# Substitutions in an antibody Fv against acyl carrier protein

The target is acyl carrier protein from Methylobacter.

Target sequence: MTPQAEHHLTRDHIFTVMQAQLKKLADSYETIPEEIHWSDSIMTDLGFDSITVVELCCAVEEALQIKELPLNQWLNEQSEKDGERYTIASFVDLVLSANAPH

Starting Fv, numbered sequentially along each chain: VH: EVQLVESGGGLVQPGGSLRLSCAASGFTFSNKNMNWVRQAPGKGLEWVSYISSDGDSTYYADSVKGRFTISRDNAKNSLYLQMNSLRAEDTAVYYCARFGGAPRNGDLGYHWGQGTLVTVSS VL: DIQLTQSPSSLSASVGDRVTITCQASQDIAIALNWYQQKPGKAPKLLIYDASTLQTGVPSRFSGSGSGTDFTFTISSLQPEDIATYYCQQLDSSTEITFGGGTKVEIK

Predicted starting complex, target first:
Amino acid sequence: MTPQAEHHLTRDHIFTVMQAQLKKLADSYETIPEEIHWSDSIMTDLGFDSITVVELCCAVEEALQIKELPLNQWLNEQSEKDGERYTIASFVDLVLSANAPH
Amino acid sequence: EVQLVESGGGLVQPGGSLRLSCAASGFTFSNKNMNWVRQAPGKGLEWVSYISSDGDSTYYADSVKGRFTISRDNAKNSLYLQMNSLRAEDTAVYYCARFGGAPRNGDLGYHWGQGTLVTVSS
Amino acid sequence: DIQLTQSPSSLSASVGDRVTITCQASQDIAIALNWYQQKPGKAPKLLIYDASTLQTGVPSRFSGSGSGTDFTFTISSLQPEDIATYYCQQLDSSTEITFGGGTKVEIK
């Protein structure tokens, strides 16, 4: 039996995976906060650009053993928001919604 | 503090070969995807090739496929471009470039070298 | 295979003028569009990334807008030091990178 057959996606599990991947993507010269919060913007608070968000997305897909996320749709939707955009919470919701049972 | 330094350019005859090198410092080279971009004299920028951080994925512009080979040596913080079967239209300044990362936080993910000139002429 | 159509190819304007350059992608690239300035003999310098975000240290007279396929770069008040060629760059995929044809900006 593989570990992936026993896993269900939860917000906390996705968040833990994201923290690991974000810290790996940071360079020694790229500063990110020690504590990463749900309301942090991946772009404005953590300072990543969209190409690195693509890399993050690929790494999260691999770590969670899930299918390709609709990242371009999410990027477009986030770009049109008036308030907080590209938050950790919104990316976690993307992962959850893309893998919700039909 | 981030530096990318190209070398190996020069004058070469059509059909000849050159190997370009790019020495990287000031960042974790083995964690970053790398690119070659060229610019013919008086012309625009043309992407040439890409290599993933681990070296497992490589891609090429159609204009250079089968003639150019990108490679890297992560232990030496070095990127390479082997150029074979050179043509007059390959005459350009060749840049080693890194894209992406966290440009807002002062350590710009976007870095270009100074370029090295390749002239293909008989 | 994504094409970027950049317009105009060249322009001439007076100091203080508003300058507008457009870039159109052949398919939806979301916000993955950057703008560079290149001066003769120098490597390109990133001005704007992700369509509208100003790079650290870039003067506020530079701005960008757009998403999807249509993007605009603006210099609100042209300065003598802004003489350069400007390029858009698409980065929708980490493995597929494309540049626009460039816009040469000159002072009248």

Every structure and binding outcome here is a computer prediction, not a measurement.

## Trial 1: light-chain D to N at position 50

Problem: Light-chain D50, in CDR-L2, rests against target D49 and S50 and hydrogen-bonds to the side chain and backbone of S50. What happens when it becomes N?

Solution: Predicted affinity decreases, and the starting design remains the reference, the best design so far. The variant cannot be placed reliably on the target. The carboxylate may accept the hydrogen bonds from target S50 better than a neutral amide does.

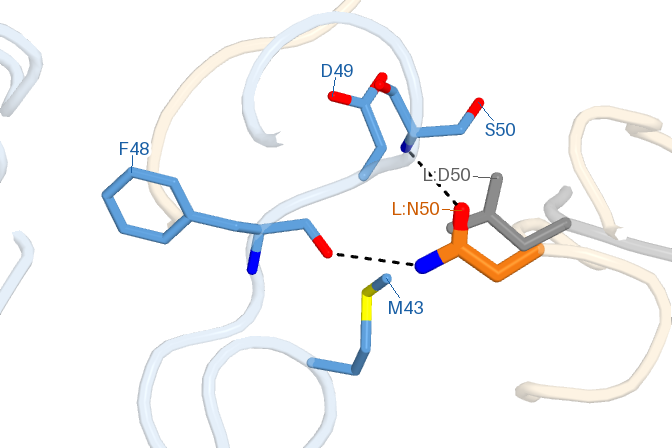
Light-chain D to N at position 50, with the old side chain gray, the new one orange and target M43, F48, D49 and S50 blue. Here and below, any dashes link polar atoms that lie close in one sampled model; the text goes by what most predictions agree on, which may be fewer bonds.

## Trial 2: heavy-chain G to P at position 109

Problem: Heavy-chain G109, in CDR-H3, makes no consistent contact with the target. How does P fare here?

Solution: The variant ranks worse and is set aside. Its binding geometry is uncertain, but the loop may depend on the small size or backbone freedom of glycine.

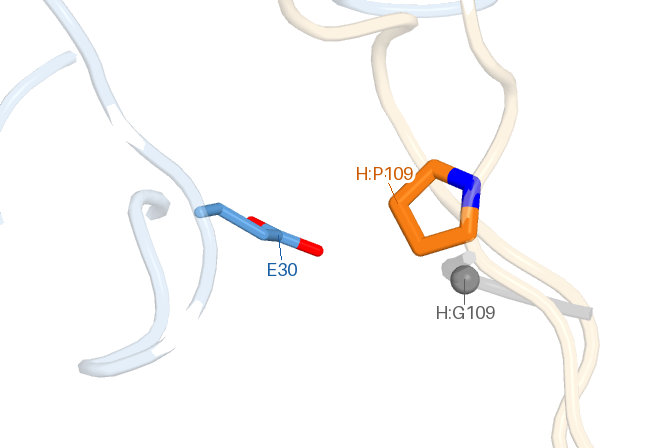
Heavy-chain G to P at position 109, overlaid on the reference's pose, with target E30.

## Trial 3: light-chain L to Y at position 91

Problem: Light-chain L91, in CDR-L3, leans on I51 in a target helix. What does substituting Y do?

Solution: The substitution is predicted to be damaging and is dropped. No dependable model of the complex emerges. A rigid ring with a polar tip may fit beside target I51 less well than leucine.

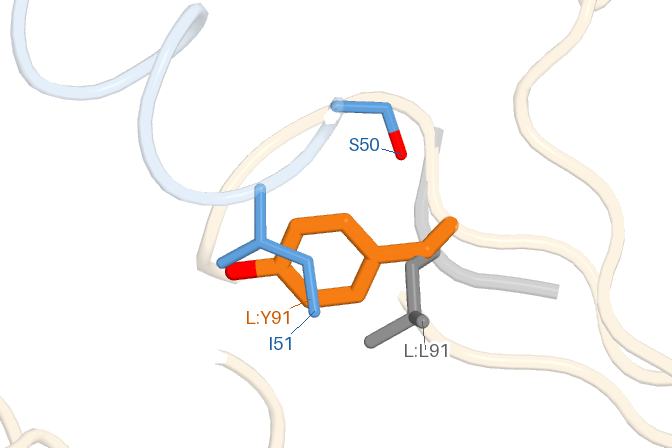
Light-chain L to Y at position 91, with target S50 and I51.

## Trial 4: heavy-chain G to A at position 109

Problem: Heavy-chain G109, which has no lasting target contact, becomes A. What follows from adding a methyl group?

Solution: The variant is predicted to bind more weakly, so G stays. Its placement is unresolved. Since both A and P rank worse, CDR-H3 probably lacks room for a side chain here or needs backbone angles that favor glycine.

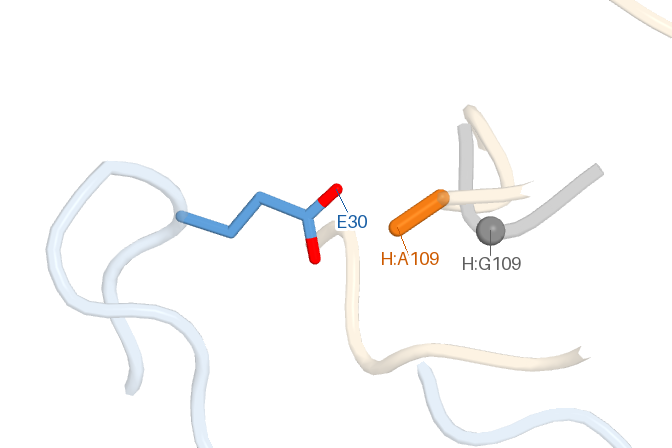
Heavy-chain G to A at position 109, with target E30.

## Trial 5: light-chain I to F at position 31

Problem: Light-chain I31, in CDR-L1, touches target loop residues M43 and Y86. How does F compare?

Solution: Predicted affinity increases, and this variant becomes the reference. F31 keeps those contacts and also reaches the target's helical residues S50, L75 and S79. The broad ring likely fills this partly hydrophobic surface more completely. Elsewhere, heavy-chain N31 meets target K24 and heavy-chain D107 meets target D27, while light-chain D50 comes near the like-charged target D49.

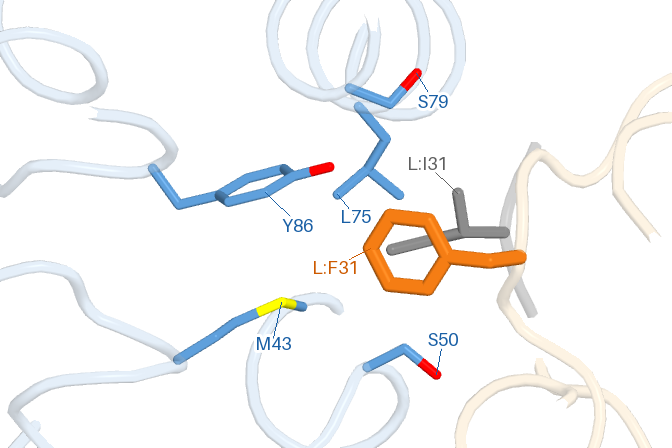
Light-chain I to F at position 31, with target M43, S50, L75, S79 and Y86.

## Trial 6: light-chain Q to V at position 89

Problem: Light-chain Q89, in CDR-L3, only grazes target I51. What is the effect of V?

Solution: The variant ranks far worse and is discarded. It has no trustworthy bound arrangement, and so faint a contact does not explain the loss. Glutamine may instead support the binding loops from within the Fv.

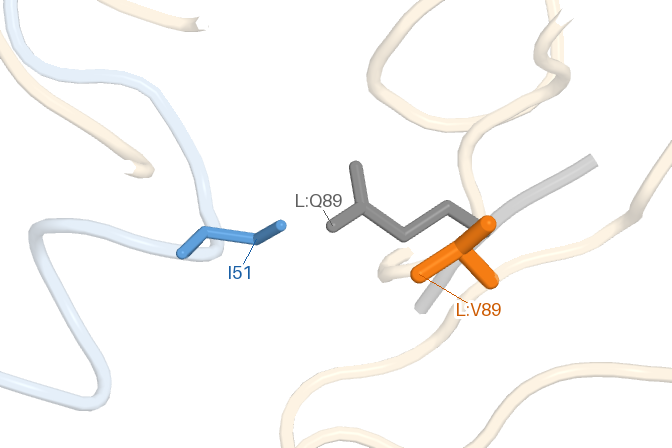
Light-chain Q to V at position 89, with target I51.

## Trial 7: heavy-chain R to G at position 104

Problem: Heavy-chain R104, in CDR-H3, lies against target loop residue G47. What happens when G replaces it?

Solution: Predicted affinity decreases sharply, and R is retained. The new contacts cannot be established. Removing the whole side chain may cost packing and leave the loop too mobile.

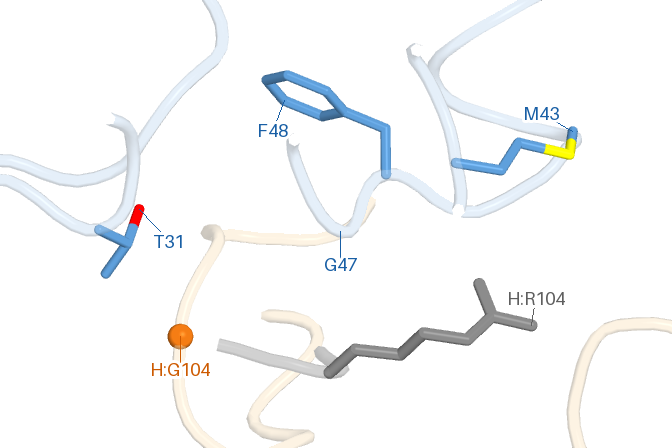
Heavy-chain R to G at position 104, overlaid on the reference's pose, with target T31, M43, G47 and F48.

## Trial 8: heavy-chain G to I at position 100

Problem: Heavy-chain G100, in CDR-H3, brushes target D49, I51 and T52. How does the hydrophobic side chain of I fare?

Solution: The substitution is predicted to be severely damaging and is not kept. The modelled complex is unreliable. A branched side chain may crowd this spot and displace heavy-chain G101, whose backbone hydrogen-bonds to the target.

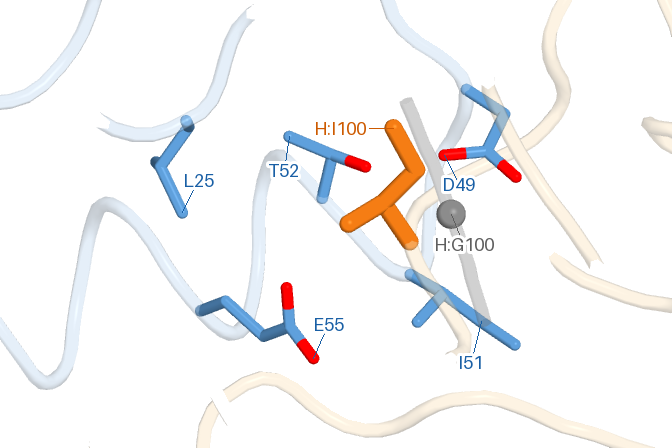
Heavy-chain G to I at position 100, overlaid on the reference's pose, with target L25, D49, I51, T52 and E55.

## Trial 9: light-chain A to V at position 32

Problem: Light-chain A32, in CDR-L1, makes only glancing contact with target S50. What does the larger V do?

Solution: The variant is predicted to bind more tightly and becomes the reference. V32 nestles against target S50, I51 and V54, suggesting that its methyl groups fill spare room beside this helix. In the heavy chain, L108 gains contact with target D49 and P103 shifts from target D49 to G47. Heavy-chain N31 and R104 lose their packing against target K24 and G47, respectively.

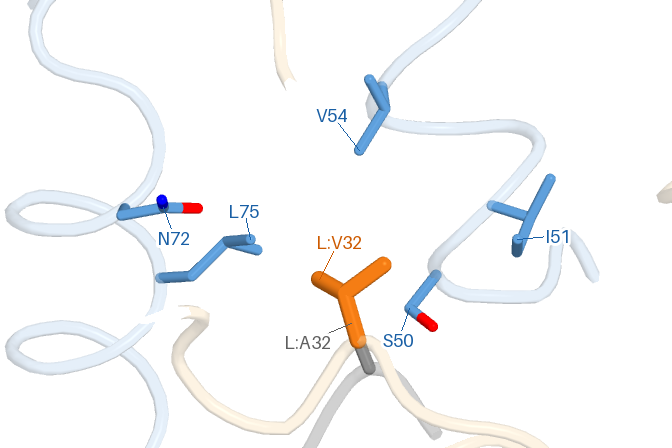
Light-chain A to V at position 32, with target S50, I51, V54, N72 and L75.

## Trial 10: heavy-chain A to N at position 102 and P to G at position 103

Problem: In CDR-H3, heavy-chain A102 touches target F48, and heavy-chain P103 touches target G47. What happens when they become N and G together?

Solution: The pair is predicted to be advantageous, and both substitutions enter the reference. N102 fits against target A26, G47 and F48, and hydrogen-bonds to the backbones of target D27, T31 and L46 and the side chain of T31. G103 only skims target G47. The amide seems suited to this exposed backbone, and glycine may help it get there, but neither substitution is tested alone.

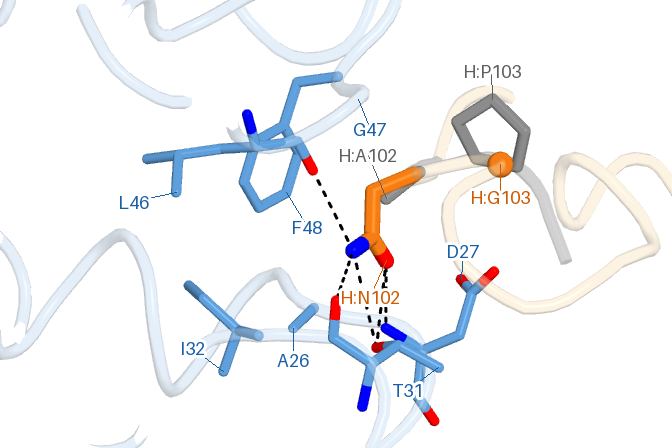
Heavy-chain A to N at position 102 and P to G at position 103, with target A26, D27, T31, I32, L46, G47 and F48.

## Trial 11: heavy-chain Y to N at position 110

Problem: Heavy-chain Y110, in CDR-H3, presses against target D49 and hydrogen-bonds to it. How does the smaller polar N compare?

Solution: It ranks worse, leaving the reference unchanged. N110 has no persistent target contact, probably because it is too short to reach D49. Heavy-chain K32 also loses its salt bridge to target D27, and heavy-chain N102 loses its contact with target A26 and its bond to the D27 backbone.

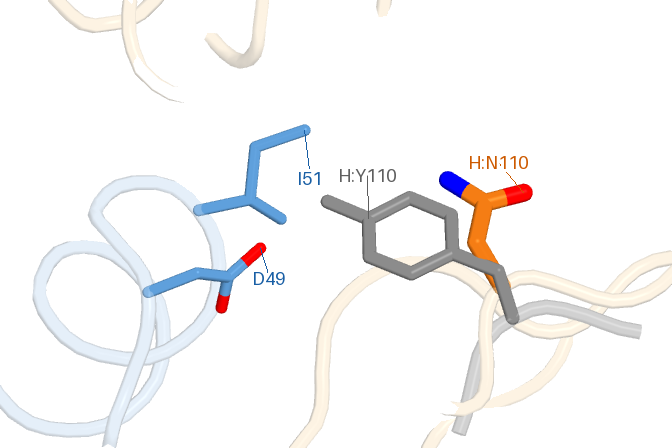
Heavy-chain Y to N at position 110, with target D49 and I51.

## Trial 12: heavy-chain G to P at position 101 and N to Y at position 102

Problem: The backbone of heavy-chain G101 hydrogen-bonds to target D49 and T52. Heavy-chain N102 touches target A26, G47 and F48 and bonds to D27, T31 and L46. What do P and Y do in their places?

Solution: The variant is predicted to bind far more weakly, and neither substitution is kept. No clear binding mode emerges. Proline lacks a backbone NH to donate, and tyrosine may be too bulky to replace the amide. Either or both could be responsible.

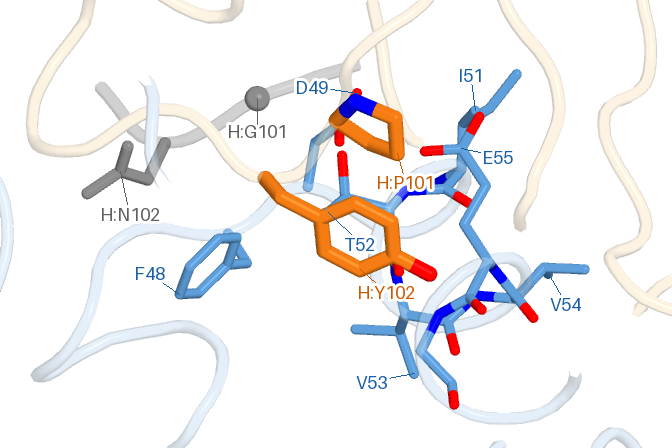
Heavy-chain G to P at position 101 and N to Y at position 102, overlaid on the reference's pose, with target residues including F48, D49, I51, T52 and E55.

## Trial 13: heavy-chain F to I at position 27 and light-chain D to S at position 92

Problem: Heavy-chain F27, in CDR-H1, has no regular target contact, while light-chain D92, in CDR-L3, just reaches target V54. What happens when they become I and S?

Solution: The pair is predicted to be tolerated, ranking about the same, and the reference stands. I27 still does not engage the target, and S92 still grazes target V54, which may explain the indifference. Heavy-chain K32 loses its salt bridge to target D27 and light-chain L91 its contact with target E55, at no evident net cost.

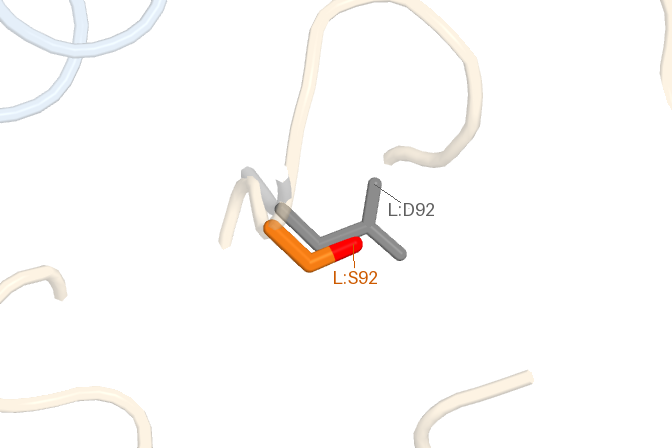
Light-chain D to S at position 92, with no target residue near enough to be drawn.

## Trial 14: heavy-chain R to Q at position 104

Problem: In the current reference, heavy-chain R104 lightly touches target T31. What is the effect of the uncharged Q?

Solution: Predicted affinity is essentially unchanged, and the reference keeps R. Q104 settles against target T31, while heavy-chain S57 loses a hydrogen bond to target E62. Set beside the glycine result, this suggests that having a side chain matters more than its charge, although the two trials use different references.

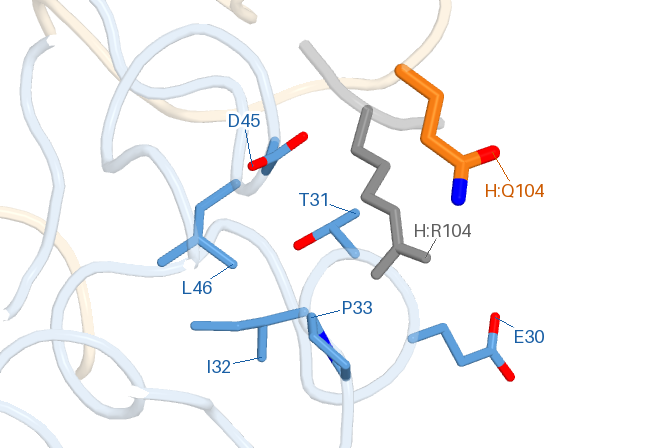
Heavy-chain R to Q at position 104, with target E30, T31, I32, P33, D45 and L46.

## Trial 15: light-chain D to E at position 28

Problem: Light-chain D28, in CDR-L1, hydrogen-bonds to target N76 and, through its own backbone, to target N72. What happens with E, which has the same charge but is longer?

Solution: The variant ranks far worse, so D stays. E28 keeps both bonds, so its own contacts do not explain the result. Light-chain F31 loses target S79, and heavy-chain N102 loses target A26 and its bond to the D27 backbone. The extra length may shift how the whole Fv sits.

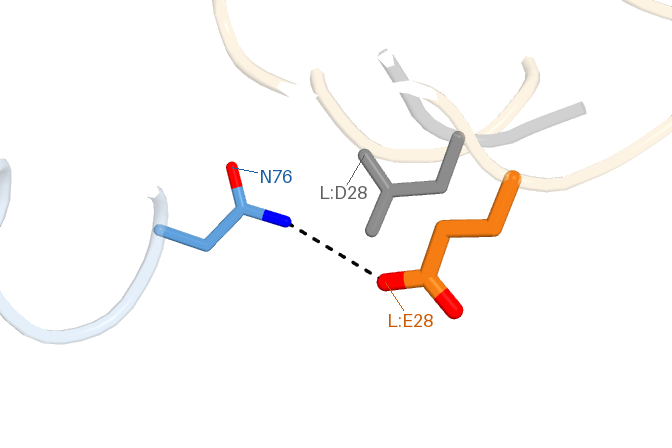
Light-chain D to E at position 28, with target N76.

## The resulting design

The best design is the one from trial 10. It carries light-chain I to F at position 31 and A to V at position 32, plus heavy-chain A to N at position 102 and P to G at position 103. It ranks far better than the start, and its interface is predicted with confidence.

Final sequence: VH: EVQLVESGGGLVQPGGSLRLSCAASGFTFSNKNMNWVRQAPGKGLEWVSYISSDGDSTYYADSVKGRFTISRDNAKNSLYLQMNSLRAEDTAVYYCARFGGNGRNGDLGYHWGQGTLVTVSS VL: DIQLTQSPSSLSASVGDRVTITCQASQDIAFVLNWYQQKPGKAPKLLIYDASTLQTGVPSRFSGSGSGTDFTFTISSLQPEDIATYYCQQLDSSTEITFGGGTKVEIK

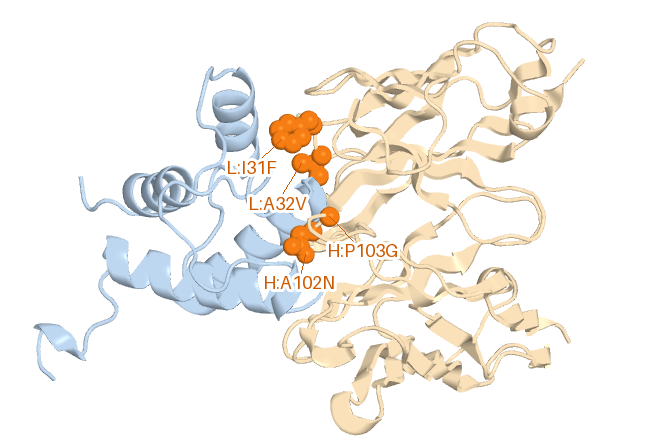
The whole final complex, with the target pale blue, the binder pale orange and the side chains that differ from the start as orange spheres.

## What this target wants from a binder

On the light chain, the predictions favor well-fitted hydrophobic side chains: aromatic F31 across target M43, L75 and Y86, compact V32 against target S50, I51 and V54, and L rather than Y at position 91. They also favor short carboxylates, with D50 bonding to target S50 and D28 to target N76.

On the heavy chain, they favor a CDR-H3 that hydrogen-bonds around the target's L46 to D49 loop. G101 offers its backbone to target D49 and T52, and Y110 has the reach to meet D49 too. N102, introduced together with G103, offers an amide to the target's backbone. Position 104 accepts R or Q.

The predictions argue against replacing the heavy-chain glycines at positions 100 and 109, pairing P101 with Y102, removing the side chain at 104 or shortening Y110. On the light chain, they disfavor V at position 89 and even the conservative N at 50 and E at 28. Added bulk is favored only where there appears to be room for it, and a residue that hardly touches the target is not necessarily free to change.